Scientist: An arginine on one of the target's helices sits amid the residues this antibody Fv touches. The target is an HPt domain-containing protein from Sphingomonadaceae: MSGPDQKMEMLRERFHRRAASDRAEMVVALRQGDLPQLLRLAHGLAGIAAIFGYREVSVRASALEDGIERELDGTALADLGGALIAALDEVGGSSCDRRT

The starting Fv is: VH: QVQLQQSGAELVRPGTSVKISCKASGYKNTILFIGWVKQRPGHGLEWIGDILLNTGLTNYNEKFKGKATLTADTSSSTAYMQLSSLTSEDSAVYFCATMNRDSGYWGQGTTLTVSS VL: DIQMTQSSSSFSVSLGDRTTITCKASEDINKRLAWFQQKPGNAPRLLISGANKLATGVPSRFSGSGSGKDYTLSITSLQTEDVATYYCQQNYRVPLTFGGGTKLEIK

Backbone model:
Amino acid sequence: MSGPDQKMEMLRERFHRRAASDRAEMVVALRQGDLPQLLRLAHGLAGIAAIFGYREVSVRASALEDGIERELDGTALADLGGALIAALDEVGGSSCDRRT
Amino acid sequence: QVQLQQSGAELVRPGTSVKISCKASGYKNTILFIGWVKQRPGHGLEWIGDILLNTGLTNYNEKFKGKATLTADTSSSTAYMQLSSLTSEDSAVYFCATMNRDSGYWGQGTTLTVSS
Amino acid sequence: DIQMTQSSSSFSVSLGDRTTITCKASEDINKRLAWFQQKPGNAPRLLISGANKLATGVPSRFSGSGSGKDYTLSITSLQTEDVATYYCQQNYRVPLTFGGGTKLEIK
């Protein structure tokens, strides 16, 4: 358990707290139709989740980001946003990403 | 224009469960949250939770977790609320309503009476 | 949870007069506030969304204002059909919450 491993574990713990906060903000943004905010949240999650091995979060965040940029309709964005929020629920509750 | 049609009044015994439906129509390609609101005389309006109709994603008021279960059937555009372990405190009018920022379409209400 | 306070539970107003109904949030809700009108036996009806946006089909004698924590519904030239209970609701954070309601009566 050397210094780099400890630092990585602390960063993962910080990401878990961020996932809960981002989940709450995403629900608000979906309810409000706030696409700029959804895009900012999705963009940030797509990059950082991949670094910490949360592949499902990263994939769903990228999909939502792409859907917003391609101006998909509300039904499609609800599907993409819902899927990302579900993936975030798995991080905040159980760290299920380790089951691949 | 969005319209919400609720199932009819229910008279039930304590300890049972009931499922109330809310059918949405007249919406097009939108992000649609269907919320549920409890109203008792003298108690105002209480938000129970809502469901993203497109995906079934739910958000609950903690007060109603364990009491209410929200589901949706996307193919029929219908949201459902199941209330379990009914007591006289659950006797109320229950509304479904759209819960988006600029949306405020309400169903006609469903009266639930829990009586022995 | 964000508490929504309507300080007056009821009051009487003369026909044709102007009245205001206030609503205070326990924290900044960034104008994510709606006003609803409810008559006995009916579902609530949306009047104002986003603190100040008049809903379709609502008479222009209704208007909304406010920001931060403090919001106001104004009714000018009061009509008999305006007798109702008025609720504010924040839709900024889950759980969504309503004010306790303000019942408007005619003198």
């Amino acid at each position: 358990m050397s210094g780099p491993d400890q630092k990585m574990e602390m960063l993962r713990e910080r990401f878990h707290r961020r996932a809960a906060s981002d989940r709450a903000e995403m629900v608000v943004a979906l309810r409000q139709g706030d696409l700029p905010q959804l895009l900012r949240l999705a963009h940030g999650l797509a990059g950082i989740a991949a670094i910490f091995g949360y592949r499902e979060v990263s994939v769903r965040a990228s999909a939502l980001e792409d859907g917003i940029e391609r101006e998909l309709d509300g039904t499609a964005l609800a599907d993409l946003g819902g899927a990302l929020i579900a993936a975030l629920d798995e991080v905040g509750g159980s760290s299920c990403d380790r089951r691949t | 224009q969005v319209q919400l049609q609720q199932s009819g009044a229910e008279l039930v015994r304590p300890g049972t469960s009931v499922k109330i439906s809310c059918k949405a129509s007249g919406y097009k390609n939108t992000i649609l949250f269907i919320g549920w609101v409890k109203q008792r005389p003298g108690h105002g309006l209480e938000w129970i939770g809502d469901i993203l109709l497109n995906t079934g994603l739910t958000n609950y008021n903690e007060k109603f977790k364990g009491k209410a279960t929200l589901t949706a059937d996307t193919s029929s555009s219908t949201a459902y609320m199941q209330l379990s372990s009914l007591t006289s405190e659950d006797s109320a009018v229950y509304f479904c309503a759209t819960m988006n920022r600029d949306s405020g379409y309400w169903g006609q209400g469903t009266t639930l009476t829990v009586s022995s | 949870d964000i508490q929504m306070t309507q300080s007056s539970s009821s009051f009487s107003v003369s026909l044709g007069d102007r009245t205001t109904i206030t609503c205070k949030a326990s924290e900044d809700i960034n104008k994510r506030l709606a006003w609803f009108q409810q008559k006995p036996g009916n579902a609530p009806r949306l009047l104002i969304s986003g603190a100040n946006k008049l809903a379709t089909g609502v008479p222009s004698r209704f208007s909304g204002s406010g920001s931060g924590k403090d919001y106001t519904l104004s009714i000018t030239s009061l009509q008999t059909e305006d007798v109702a209970t008025y609720y504010c609701q924040q839709n900024y954070r889950v759980p969504l919450t309503f004010g306790g309601g303000t019942k408007l009566e005619i003198k």

Colleague: That arginine is R31. Binder residues take H: or L: for the heavy or light chain, target residues have no prefix, and numbering is sequential along each chain. Every structure and binding outcome here is computed, not measured. Each variant is compared with the parent sequence, meaning the best design so far.

Scientist: What happens to binding when the binder carries H:F33E, in CDR-H1?

Colleague: Predicted binding deteriorates sharply. The phenylalanine rests against L30 and R31, while the glutamate variant has no reliable pose. An acid might seem to suit R31, but it probably cannot replace the ring's broad nonpolar face.

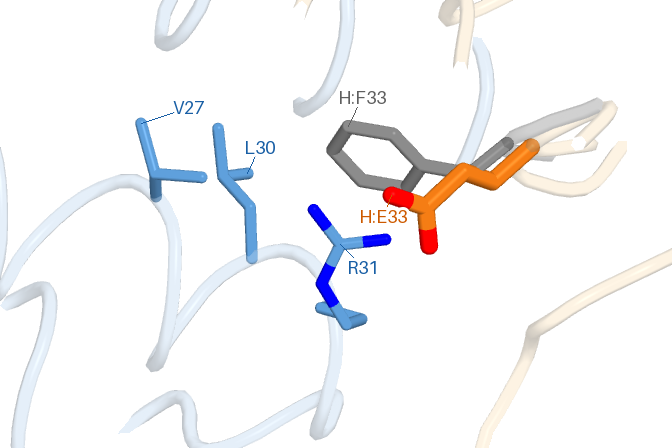
H:F33E laid onto the parent's pose near V27, L30 and R31, with the old side chain gray, the new one orange and target residues blue. The close-ups each come from a single predicted structure, whose polar contacts are dashed; the text goes by what most predictions agree on, which may be fewer bonds.

Scientist: Does H:D50S, in CDR-H2, help or hurt?

Colleague: It hurts badly in the prediction. The aspartate lies against R31 and forms a salt bridge with it. Serine is shorter and neutral, and the variant cannot be placed with confidence, which suggests the charge pair is an anchor.

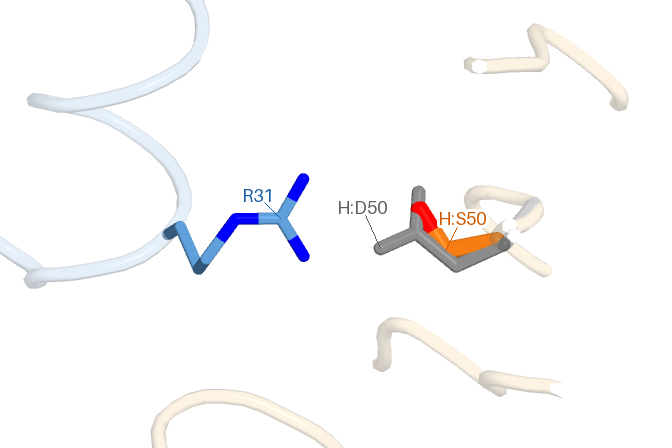
H:D50S laid onto the parent's pose beside R31.

Scientist: Is binding gained or reduced with H:T30G, in CDR-H1?

Colleague: Greatly reduced, the model predicts. The threonine only grazes G74 and T75, yet with glycine no dependable pose emerges. Such light contact doesn't explain the loss, though glycine may leave the loop too flexible.

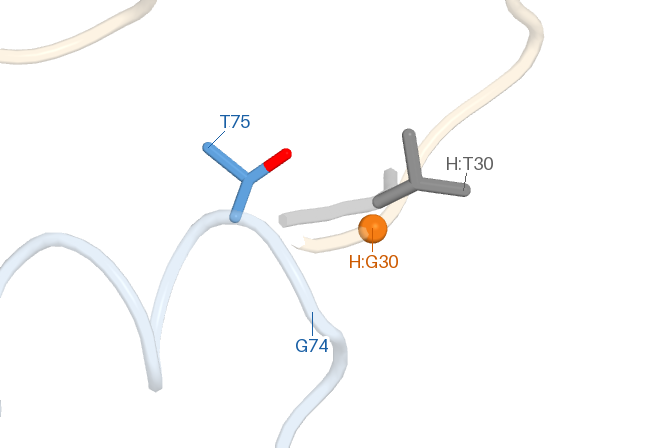
H:T30G with G74 and T75.

Scientist: Is the L:R32Y variant, in CDR-L1, predicted to be the better binder?

Colleague: Yes, predicted better. The arginine makes no lasting contact, whereas tyrosine settles against the target's V28 and Q32. Its ring probably offers that stretch of helix a firmer surface. L:R32Y joins the parent sequence.

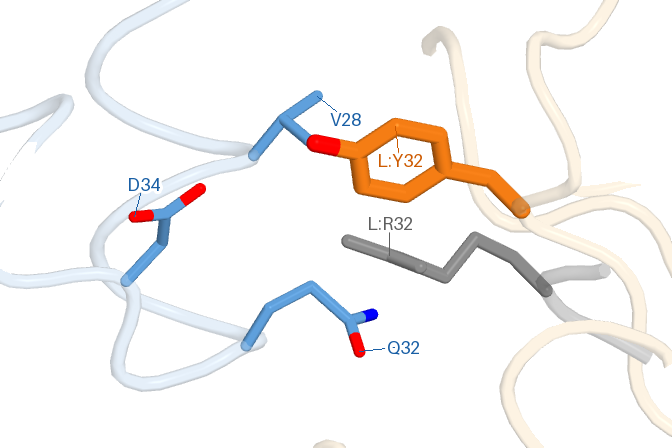
L:R32Y with the target's V28, Q32 and D34.

Scientist: Tell me if H:M99D, in CDR-H3, compromises binding.

Colleague: No, predicted binding is intact, at about the same level. Methionine brushes R31, and aspartate sits more closely against it but forms no salt bridge. Proximity alone seems to earn little, and the parent keeps methionine.

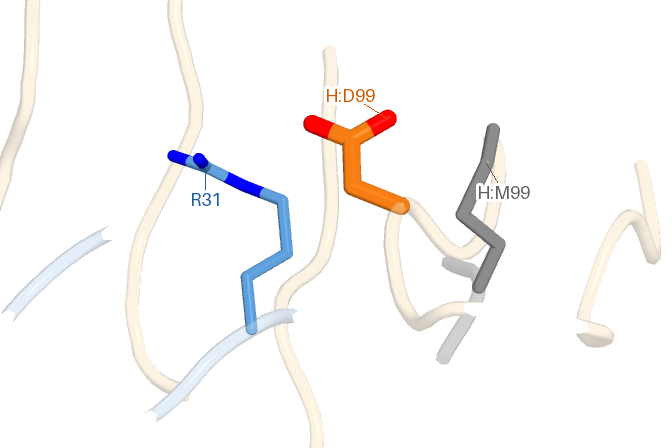
H:M99D beside R31.

Scientist: What happens with H:N54Q, in CDR-H2?

Colleague: Binding probably improves, according to the model. Asparagine touches A78 and hydrogen-bonds to the backbone of T75. Glutamine keeps the A78 contact without that bond, and H:N59 regains a contact with V27 seen in the starting design. The longer side chain may let the loop sit more comfortably, though the contacts don't settle the cause. H:N54Q is carried forward.

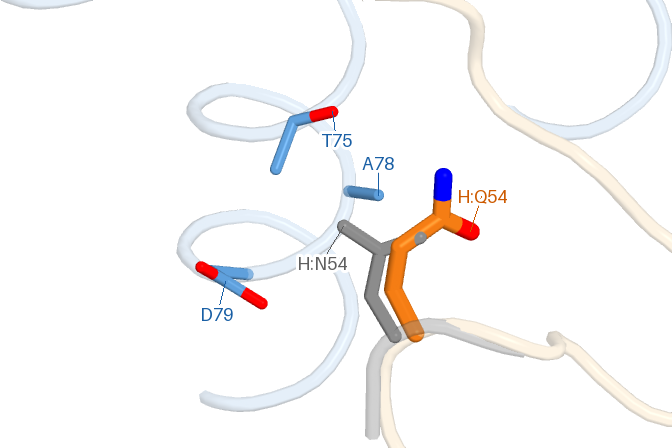
H:N54Q with T75, A78 and D79.

Scientist: Does H:T55M, next door, help or hurt?

Colleague: Neither, in the prediction. Threonine skims A78, D79 and G82. Methionine leans on G82, but H:N59 loses its contact with V27, so the changes may cancel. Threonine stays.

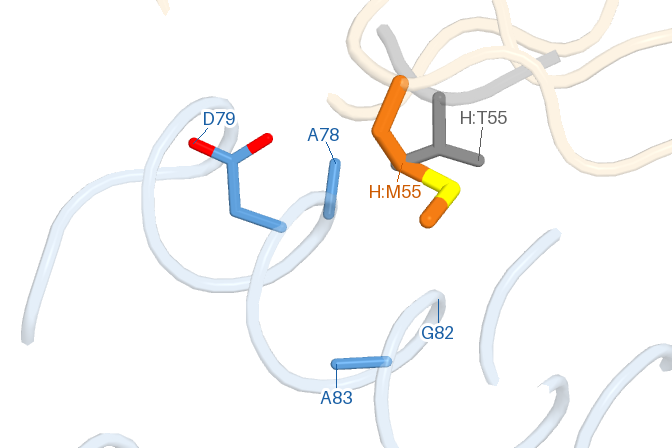
H:T55M with A78, D79, G82 and A83.

Scientist: Is binding gained or reduced with H:N59V, also in CDR-H2?

Colleague: Predicted binding is reduced. Asparagine both touches V27 and hydrogen-bonds to R23. Valine keeps the V27 contact but has no polar group to offer R23. That probably accounts for the loss, despite an added contact between L:L96 and R31.

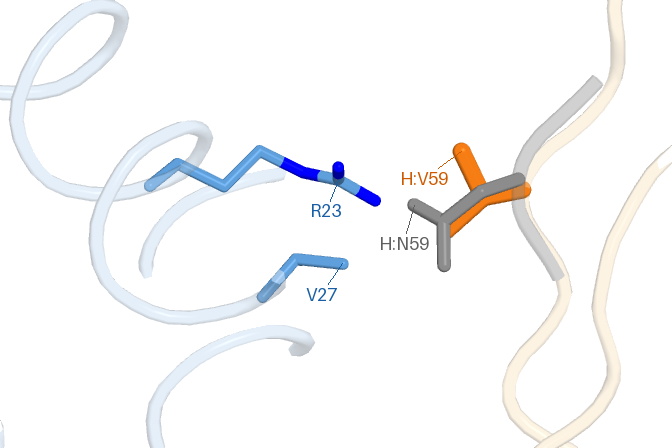
H:N59V with R23 and V27.

Scientist: Is the L:Y32R variant, which restores the original residue, predicted to be the better binder?

Colleague: No, predicted far worse. In this parent, tyrosine lies against the target's Q32 and hydrogen-bonds to D34. Arginine touches Q32, hydrogen-bonds to it and makes a salt bridge with D34. Those attractive contacts don't explain the result. Perhaps exposed charge pairs repay too little of the cost of fixing a flexible side chain. Tyrosine remains.

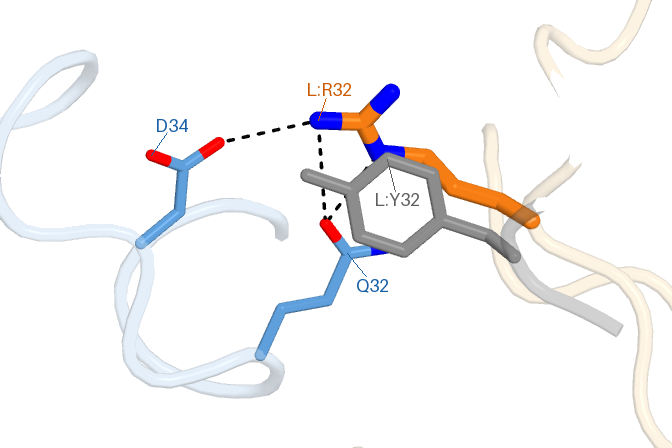
L:Y32R with the target's Q32 and D34.

Scientist: Tell me if H:T30N compromises binding.

Colleague: Yes, predicted binding is compromised. Threonine brushes G74 and T75, and asparagine brushes only G74. Since glycine also fares poorly, threonine's branched side chain may help shape CDR-H1.

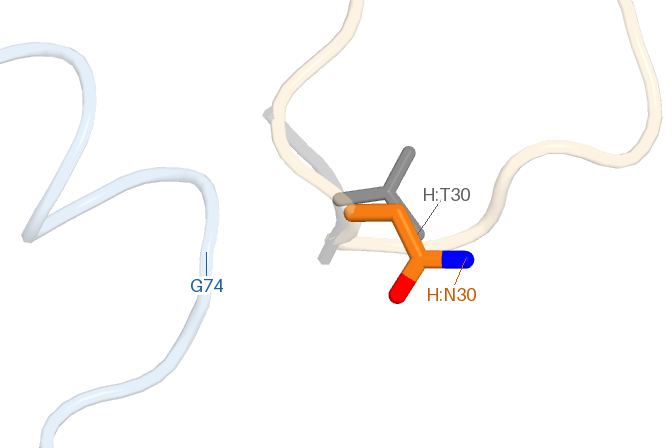
H:T30N beside G74.

Scientist: What happens when the binder carries H:N29W, in the same loop?

Colleague: Predicted binding deteriorates severely. Asparagine sits against D73, and its backbone hydrogen-bonds to that of G74. Tryptophan holds no stable contact, although L:L96 picks one up with R31. The bulky ring probably disrupts the close approach that the backbone bond requires.

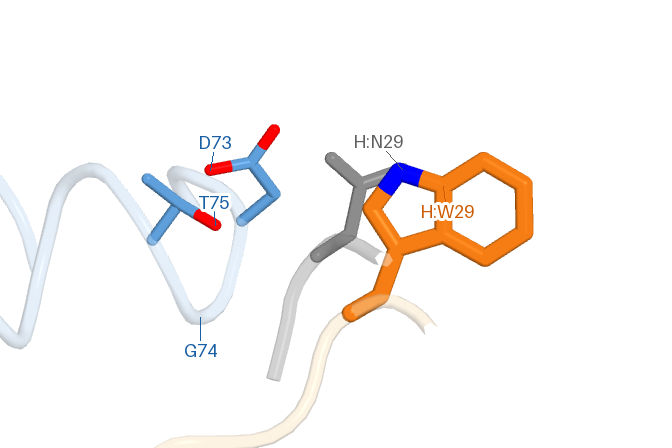
H:N29W with D73, G74 and T75.

Scientist: Does H:F33M help or hurt?

Colleague: It is predicted to hurt a great deal. Phenylalanine covers V27, L30 and R31 in this parent, and methionine yields no trustworthy pose. Taken with the glutamate result, this suggests that being nonpolar is not enough, and that the flat, rigid ring matters.

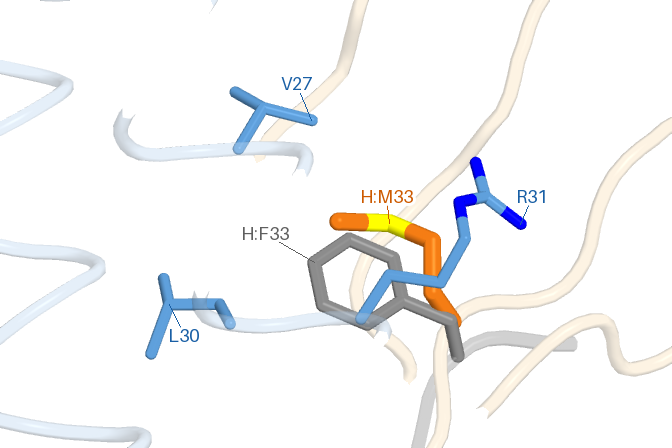
H:F33M with V27, L30 and R31.

Scientist: Is binding gained or reduced with L:K31D, in CDR-L1?

Colleague: Neither; predicted binding is essentially unchanged. Neither lysine nor aspartate keeps contact with the target, which is probably why reversing the charge matters so little. The parent retains lysine.

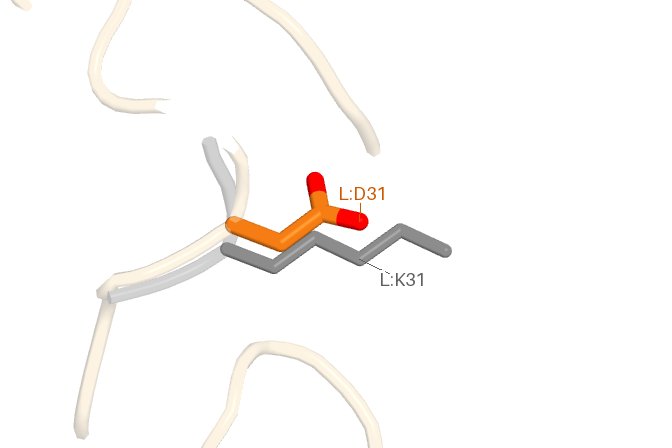
L:K31D, with no target residue close enough to be drawn.

Scientist: Is the H:I31R variant, in CDR-H1, predicted to be the better binder?

Colleague: No, predicted much worse. Isoleucine nestles against L30, G74 and A78, while arginine leaves the pose uncertain. That small, largely nonpolar patch probably cannot accommodate a long, charged side chain.

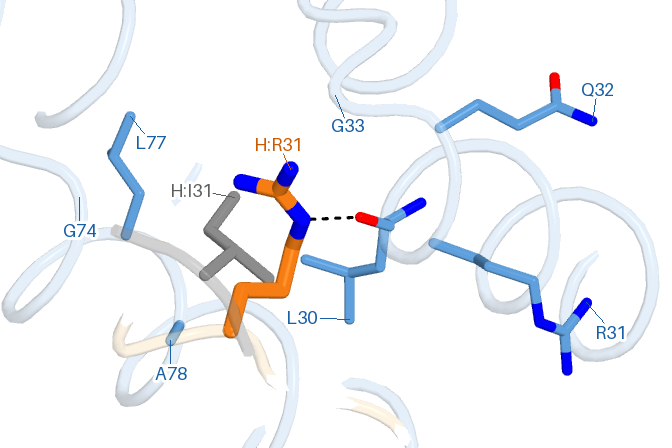
H:I31R with the target's L30, R31, Q32, G33, G74, L77 and A78.

Scientist: Tell me if L:V94D, in CDR-L3, compromises binding.

Colleague: It doesn't; it strengthens predicted binding. Valine only grazes R31 in this parent, whereas aspartate forms a salt bridge with it. H:R101 also gains a hydrogen bond between its backbone and that of R31. An arginine can engage acids from different sides, and this one is probably held more firmly as a result. L:V94D enters the parent sequence.

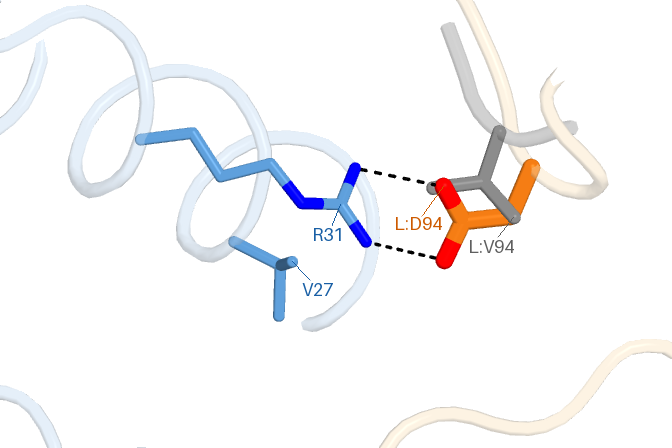
L:V94D with V27 and R31.

Scientist: What happens with L:D94M?

Colleague: Binding probably deteriorates, the model says. Methionine gives up the R31 salt bridge to lie against A24 and V27. H:F33 gains contact with V27, but L:Y32 loses V28, and the backbone of H:R101 trades its bond to R31 for one to Q32. With valine and methionine both behind aspartate, charge appears more useful here than nonpolar contact.

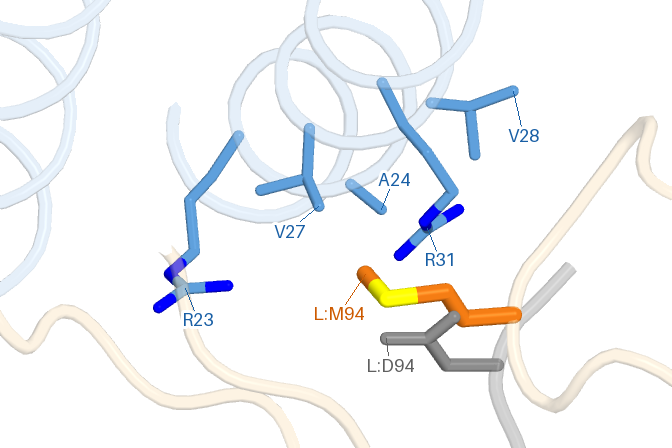
L:D94M with R23, A24, V27, V28 and R31.

Scientist: Which design comes out best overall?

Colleague: The one carrying L:R32Y, H:N54Q and L:V94D. It has a confidently modelled interface and is predicted to bind far better than the start: VH: QVQLQQSGAELVRPGTSVKISCKASGYKNTILFIGWVKQRPGHGLEWIGDILLQTGLTNYNEKFKGKATLTADTSSSTAYMQLSSLTSEDSAVYFCATMNRDSGYWGQGTTLTVSS VL: DIQMTQSSSSFSVSLGDRTTITCKASEDINKYLAWFQQKPGNAPRLLISGANKLATGVPSRFSGSGSGKDYTLSITSLQTEDVATYYCQQNYRDPLTFGGGTKLEIK

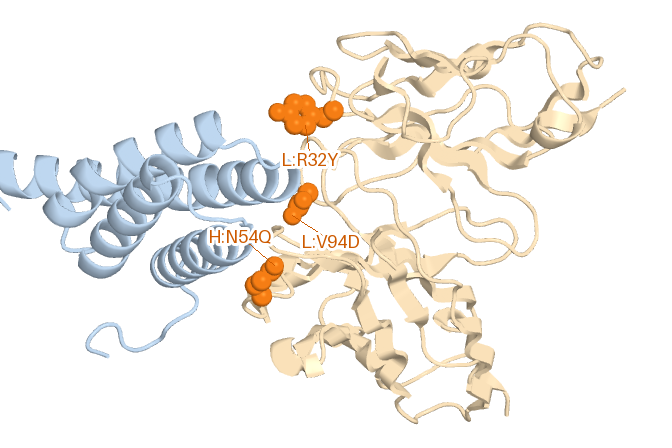
The final complex, with the target pale blue, the binder pale orange and side chains that differ from the start as orange spheres.

Scientist: So what does this target want from a binder?

Colleague: The predictions favor surrounding R31 with aspartates at H:50 and L:94 and a phenylalanine ring at H:33, which also covers L30. They favor compact, nonpolar isoleucine at H:31 against L30, G74 and A78, with asparagine at H:29 and threonine at H:30 by the D73–G74 turn. Around that core, they prefer tyrosine at L:32 against V28 and Q32, glutamine at H:54 by A78, and asparagine at H:59 to hydrogen-bond with R23. H:L52, H:L57, H:T58 and H:R101 also contact the target, but their replacement is untested.

The replacements at H:55, H:99 and L:31 make little predicted difference. The models argue against bulk at H:29, glycine or asparagine at H:30, arginine at H:31 or L:32, and losing the H:33 ring. They also disfavor giving up the salt bridges to R31 or the H:N59 hydrogen bond to R23, even where nonpolar contact remains.